A minibinder against a Glycomyces DUF1801 protein

The target was a DUF1801 domain-containing protein from Glycomyces, possibly a single domain of it, and the binder was an 80-residue minibinder. All structures and binding outcomes described here were computed, and none was tested by experiment.

Target sequence: MTAQQDFDELFDRVTVPRRRADAARLLQIMQEVTGEEPALWPGSIIGFGTYHYRYATGREGDTVKVGFAPRASALVLYGLIRRYGTGTEDFEHRDLFERLGTYSTGKGCLYIKYLDDVDLDVLKTLVRLAHDAD

Starting design: PTPLQALEIAFSQFLADEMFDLMFEEEPPDRQLVAAIEAGDTARAKEVYEQIKAEHAKYEAKVQKKREWTAREREKLLAQ

The two are predicted to dock like this:
Amino acid sequence: MTAQQDFDELFDRVTVPRRRADAARLLQIMQEVTGEEPALWPGSIIGFGTYHYRYATGREGDTVKVGFAPRASALVLYGLIRRYGTGTEDFEHRDLFERLGTYSTGKGCLYIKYLDDVDLDVLKTLVRLAHDAD
Amino acid sequence: PTPLQALEIAFSQFLADEMFDLMFEEEPPDRQLVAAIEAGDTARAKEVYEQIKAEHAKYEAKVQKKREWTAREREKLLAQ
Repeated sequence: MTAQQDFDELFDRVTVPRRRADAARLLQIMQEVTGEEPALWPGSIIGFGTYHYRYATGREGDTVKVGFAPRASALVLYGLIRRYGTGTEDFEHRDLFERLGTYSTGKGCLYIKYLDDVDLDVLKTLVRLAHDAD
Repeated sequence: PTPLQALEIAFSQFLADEMFDLMFEEEPPDRQLVAAIEAGDTARAKEVYEQIKAEHAKYEAKVQKKREWTAREREKLLAQ
């Protein structure tokens, strides 16, 4: 009940109906592809699976293997942009991203405005690859 | 949401997005660092390690600056 209330509150804050509907679709897609139960993380992130990181500097913590958050201007997806190291610009699966459709990227975030603008089979493949990565 | 709730939501979202930008630019173990160590290239390994430290310092400074700003805004809202 408390976890369901937290998800209800998150979706209620998504005031744009199209983005709310897309968020519901994306939640279902990520749950089906990963086989993980969705969990709410700080920052209003819906996560699927957990990953423990440890940097050479000693910084460590837990985060999601893959996840997303519905933001005001886009869906933000986490875990799909995987770069090859410090200071590099290239990232894994460039060939798939070339077929994905309309998106933009930050350093580690993928921004999709509308799910109708992307190929969902390609997106599912990217989610599976991210979830299964070591 | 109330103004205070909106402030806390925005800070939480900022933290999450900044951590993901750091992590997936520099996902550990850093592949450049591992490659340098395996090749016995200690100069390159030191160079990559210093780059990692610099990125983490930038991240920490950005987070600290935002945390201080958020604290000042919280004080303003509570003083109303």

The starting design met the target mainly through its first helix. Binder Ala16, Met19, Phe20 and Met23 lay on a largely hydrophobic surface that included target Ile45, Tyr53, Val64 and Tyr78. Around them, binder Asp17, Glu25 and Glu27 formed salt bridges with target Arg71, Lys107 and Arg82, respectively. The second helix, from binder Tyr49 to Glu60, ran beside the target stretch from Tyr55 to Arg59. Each variant was compared with the baseline, meaning the best design up to that point, initially this one.

Variant 1. The binding prediction for Tyr49Phe was no change. On the second helix, phenylalanine rested against target Ala56 and Thr57 just as tyrosine had, which suggested that the hydroxyl contributed little. The baseline kept tyrosine.

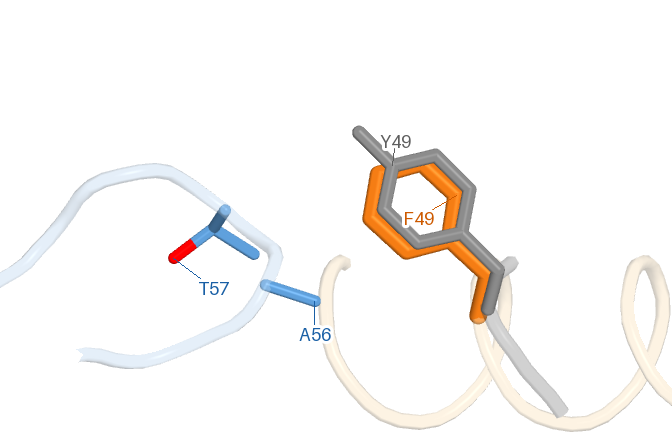
Tyr49Phe beside target Ala56 and Thr57, with the old side chain in gray, the new one in orange and target residues in blue. Here and below, any dashes link polar atoms that lie close in one sampled model; a bond that most other predictions lack is treated as absent in the text.

Variant 2. The Arg31Asp variant was expected to bind less tightly than the baseline. Binder Arg31, on the first helix, had hydrogen-bonded to the backbone of target Arg83, leaned on Tyr84 and paired with Glu92. The variant could not be placed reliably, but a short acid would probably lack that reach and might repel the glutamate.

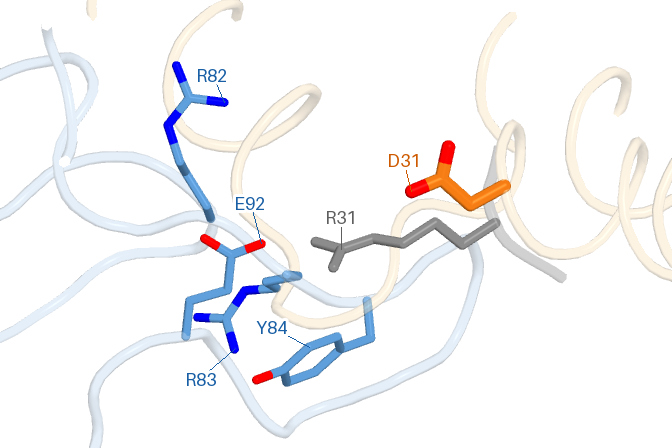
Arg31Asp laid onto the earlier design's pose, with target Arg82, Arg83, Tyr84 and Glu92.

Variant 3. Carrying Glu60Trp, the binder was impaired in predicted binding. Binder Glu60 had linked the second helix to target Arg59 through a salt bridge. No dependable pose emerged, so the cost of trading that charge for a bulky ring remained an inference.

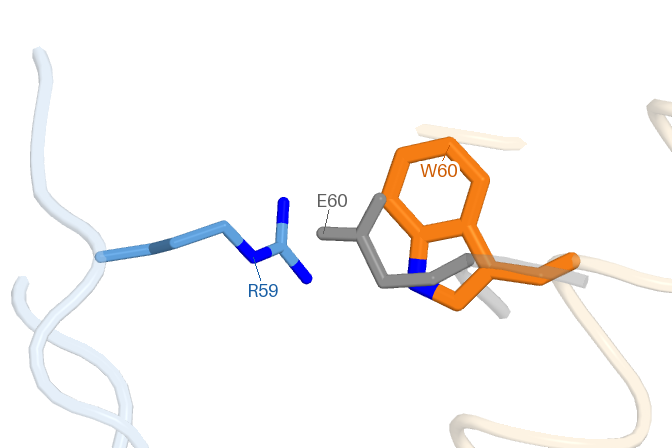
Glu60Trp with target Arg59.

Variant 4. With Glu25Pro, the binder was predicted to bind far worse. The glutamate had lain against target Lys107 and paired with its charge. The variant's placement was uncertain, but proline removes both the charge and a backbone hydrogen-bond donor, and may have distorted the first helix.

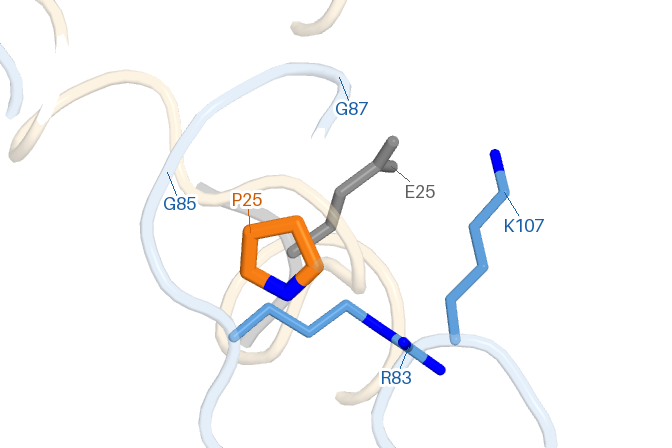
Glu25Pro overlaid on the earlier pose, with target Arg83, Gly85, Gly87 and Lys107.

Variant 5. The computed result for His56Arg was a loss of binding. On the second helix, histidine had nestled against target Tyr55, Thr57 and Arg59, hydrogen-bonding to Thr57. Arginine gave no trustworthy pose; a long, positive side chain plausibly sat poorly beside target Arg59.

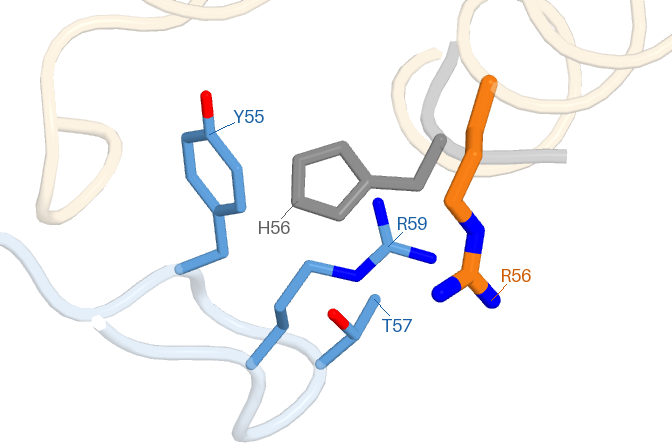
His56Arg with target Tyr55, Thr57 and Arg59.

Variant 6. The Ser12Glu variant was expected to bind about as well as the baseline. Serine, on the first helix, had hydrogen-bonded to the backbone of target Gly43, whereas glutamate only grazed Pro42 and Gly43. That bond appeared dispensable, though the mutation was not kept.

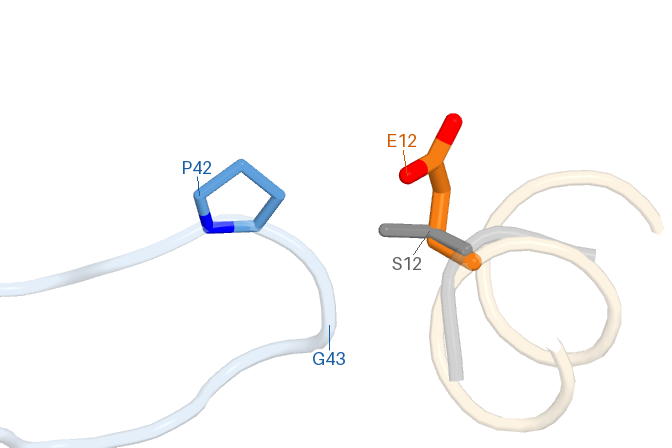
Ser12Glu with target Pro42 and Gly43.

Variant 7. With His56Lys in place, modelled binding was impaired. The complex was too uncertain to show new contacts. Like arginine, lysine replaced the compact ring with a flexible, positive chain, which probably could not reproduce its fit against target Tyr55, Thr57 and Arg59.

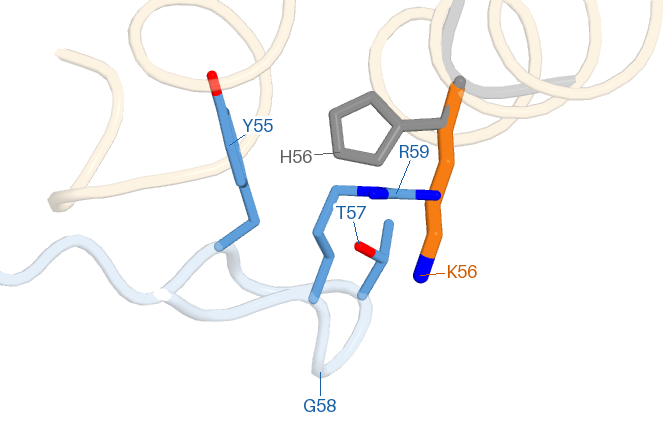
His56Lys laid onto the earlier pose, with target Tyr55, Thr57, Gly58 and Arg59.

Variant 8. With His56Asn, the binder was predicted to bind worse, again without a reliable pose. Asparagine is neutral and can hydrogen-bond, so added positive charge could not explain every loss at this position. The missing histidine ring was the likelier common factor.

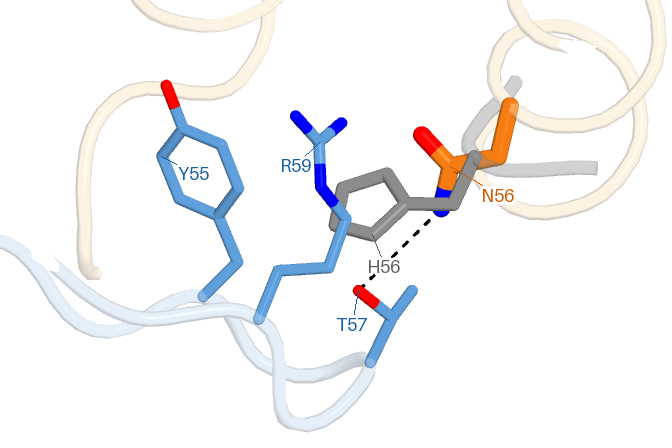
His56Asn with target Tyr55, Thr57 and Arg59.

Variant 9. The binding prediction for Asp17Tyr was a large loss. Binder Asp17, on the first helix, had made a salt bridge with target Arg71 and a hydrogen bond to Tyr78. The variant found no clear placement, perhaps because a large, neutral ring suited neither the space nor the charge.

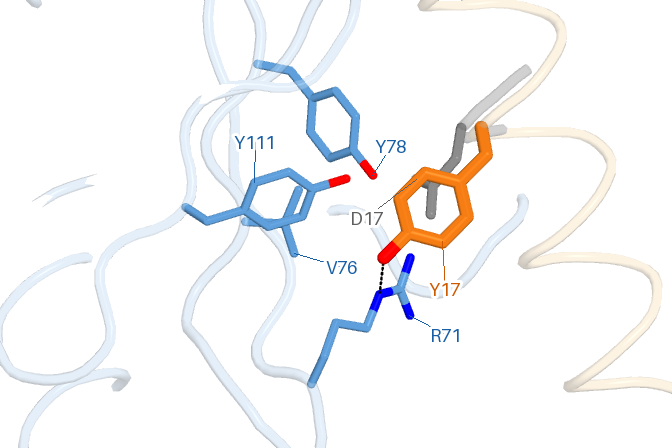
Asp17Tyr with target Arg71, Val76, Tyr78 and Tyr111.

Variant 10. The Arg31Val variant was expected to bind less tightly than the baseline, and its pose was unresolved. Valine would not repel target Glu92, yet it fared poorly as aspartate had. This suggested that arginine's own reach and polar contacts mattered.

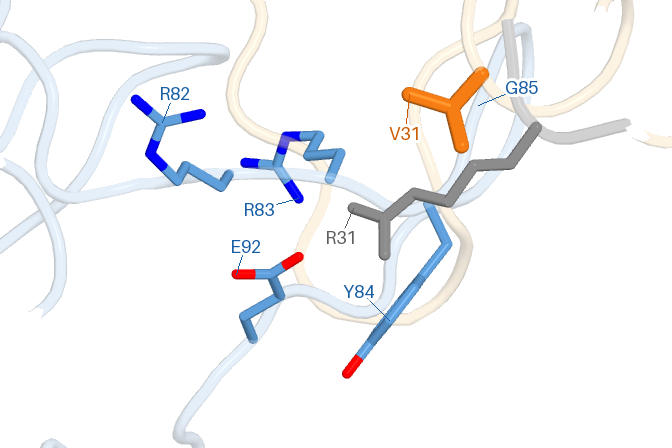
Arg31Val overlaid on the earlier pose, with target Arg82, Arg83, Tyr84, Gly85 and Glu92.

Variant 11. Carrying Ile52Trp, the binder was impaired in computed binding. Isoleucine had rested on target Thr86 from the second helix. Tryptophan may have been too large there, although no reliable structure was available to show crowding.

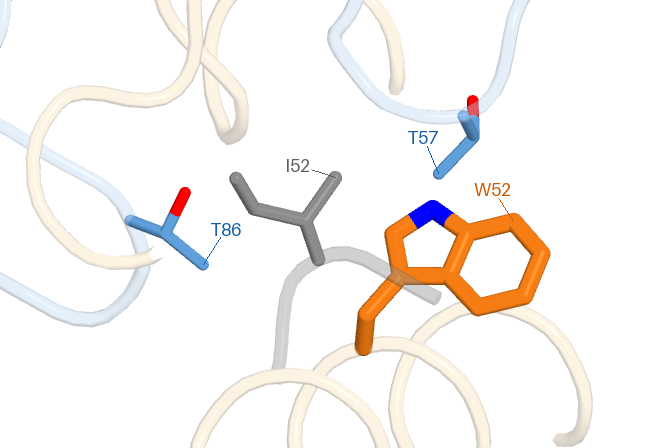
Ile52Trp with target Thr57 and Thr86.

Variant 12. With Asp17Val, the binder was predicted to bind worse, and its position on the target was uncertain. Valine is close to aspartate in size but cannot make its polar bonds to target Arg71 and Tyr78. Bulk alone therefore seemed insufficient to explain this position's sensitivity.

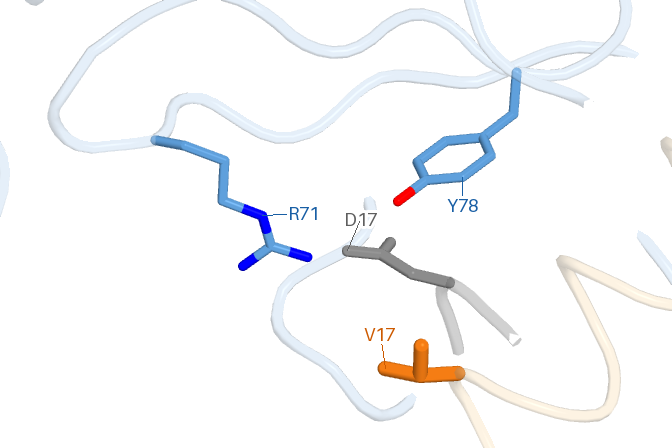
Asp17Val with target Arg71 and Tyr78.

Variant 13. The binding prediction for Gln13Glu was a gain. Glutamine, on the first helix, had touched target Gly43 and Arg71. Glutamate kept those contacts, adding a hydrogen bond to target Ser44 and a salt bridge with Arg71, while binder Asp21 gained a hydrogen bond to the backbone of target Cys109. Supplying a complementary charge with almost no change in shape probably explained the benefit. This variant became the baseline.

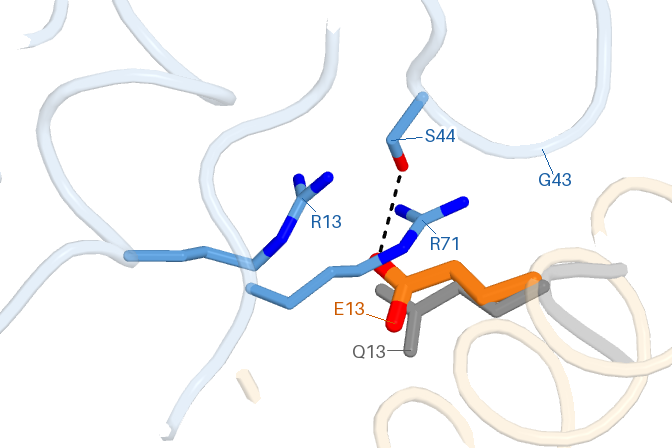
Gln13Glu with target Arg13, Gly43, Ser44 and Arg71.

Variant 14. The His56Leu variant was expected to bind less tightly than the new baseline. Leucine still touched target Thr57 but lost the hydrogen bond and the contacts with Tyr55 and Arg59. Binder Glu25 and Glu27 also lost their salt bridges. Hydrophobic bulk apparently could not substitute for a flat, polar ring.

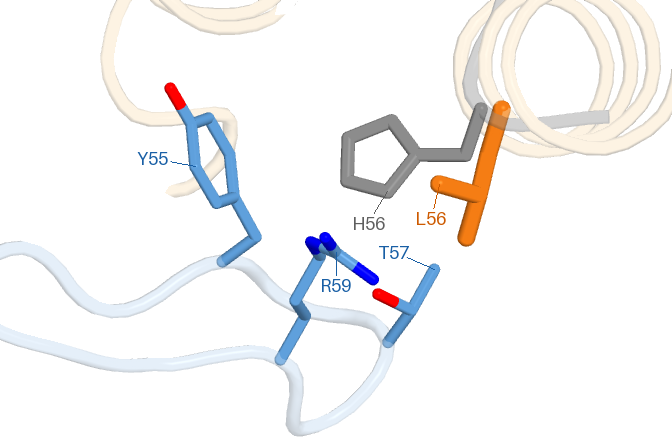
His56Leu with target Tyr55, Thr57 and Arg59.

Variant 15. Carrying Asp17Tyr, now alongside Glu13, the binder was severely impaired in predicted binding. Tyrosine only brushed target Arg71 and Tyr78, to which aspartate had bonded. Some packing appeared elsewhere, but binder Ile9, Ser12 and Glu13 each lost a contact. The neighboring acid did not seem able to cover for Asp17.

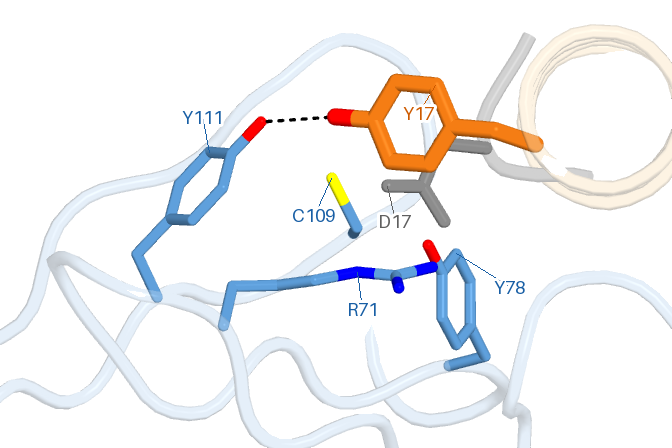
Asp17Tyr with target Arg71, Tyr78, Cys109 and Tyr111.

Variant 16. With Glu13His, the binder was predicted to bind worse. Histidine kept the same packing partners and hydrogen-bonded to target Ser44 and Arg71, but the salt bridge disappeared, as did the bond from binder Asp21 to the backbone of target Lys107. The comparison pointed to negative charge as the useful feature at position 13.

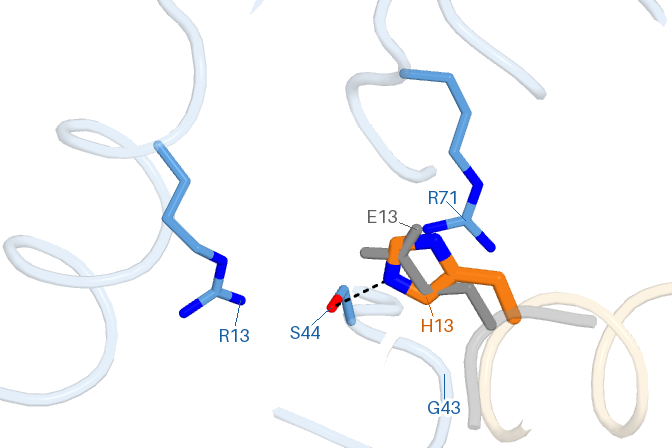
Glu13His with target Arg13, Gly43, Ser44 and Arg71.

Variant 17. The computed result for Phe24Ala was a gain in binding. In the baseline, this first-helix phenylalanine had rested only on target Gly79. Alanine made a backbone-to-backbone hydrogen bond with target Arg83, one also seen in the starting design. Removing the ring may have let the chains settle together, although mixed changes elsewhere, including binder Arg31 approaching the like charge of target Arg82, left the cause unclear. The mutation joined Gln13Glu in the baseline.

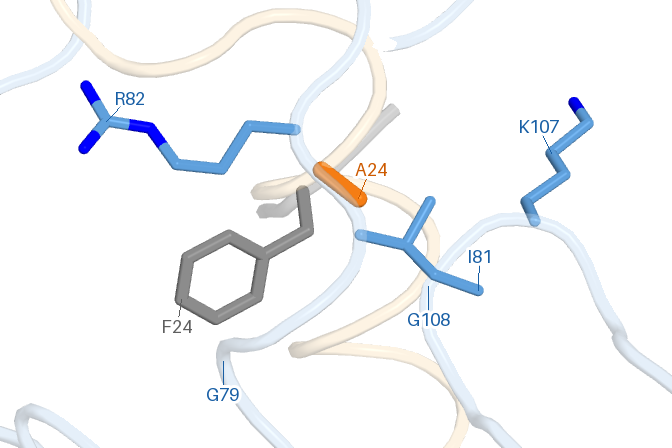
Phe24Ala with target Gly79, Ile81, Arg82, Lys107 and Gly108.

Variant 18. The Pro29Leu variant was expected to bind more tightly than the baseline. Proline had made no consistent target contact, whereas leucine lay against target Thr86, and the binder shifted. Binder Glu26 gained a salt bridge with target Arg59, and binder Ala24 and Pro28 met target Lys107 and Tyr84, respectively, while some other packing was lost. The new hydrophobic contact and a less constrained first helix may both have helped. The mutation was kept.

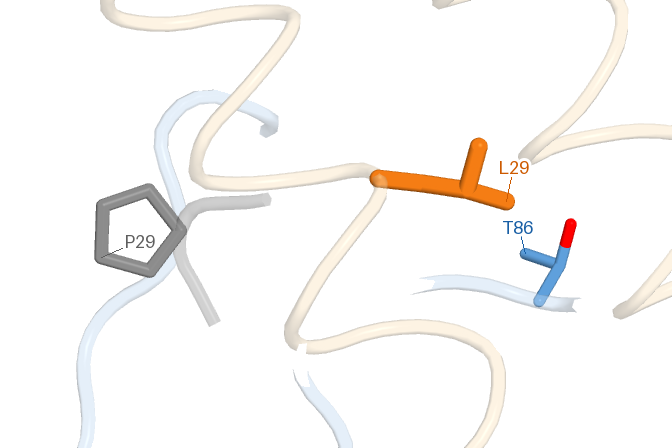
Pro29Leu with target Thr86, the old binder laid onto the new pose.

The best design overall was Gln13Glu+Phe24Ala+Pro29Leu. It was predicted to bind far better than the start, and its interface was modelled with confidence.

Final design: PTPLQALEIAFSEFLADEMFDLMAEEEPLDRQLVAAIEAGDTARAKEVYEQIKAEHAKYEAKVQKKREWTAREREKLLAQ

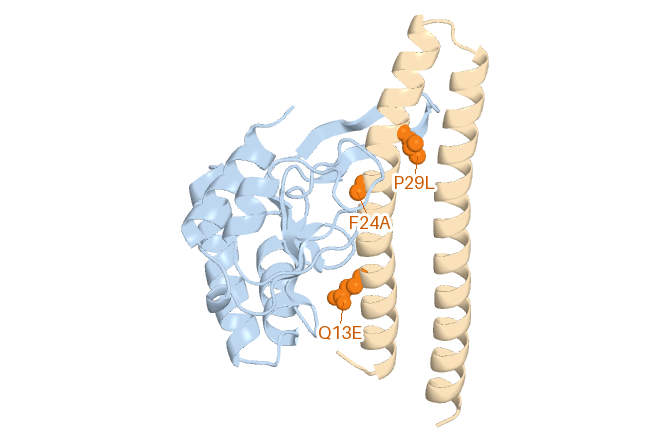
The whole final complex, with the target in pale blue, the binder in pale orange and side chains that differ from the start as orange spheres.

The predictions favored a binder that offered acids to the target's basic residues: Glu13 and Asp17 around target Arg71, and Glu25 beside target Lys107. Binder Phe20 stayed on target Ile45, Val64 and Tyr78, and binder Asp21 held the backbone of the target's Lys107 loop, though neither was varied. Alanine was preferred to phenylalanine at binder position 24, and leucine to proline at 29. Binder Arg31, Ile52, His56 and Glu60 outperformed every replacement tried, but those comparisons preceded the shift in pose, after which their contacts differed and Glu60 no longer figured in the interface. Binder positions 12 and 49 each tolerated the one substitution tried.

The predictions argued against removing the acids facing target Arg71, replacing the polar ring at binder position 56, shortening the arginine at 31, or putting tryptophan at 52 or 60. They weighed most heavily against tyrosine at 17 and proline at 25.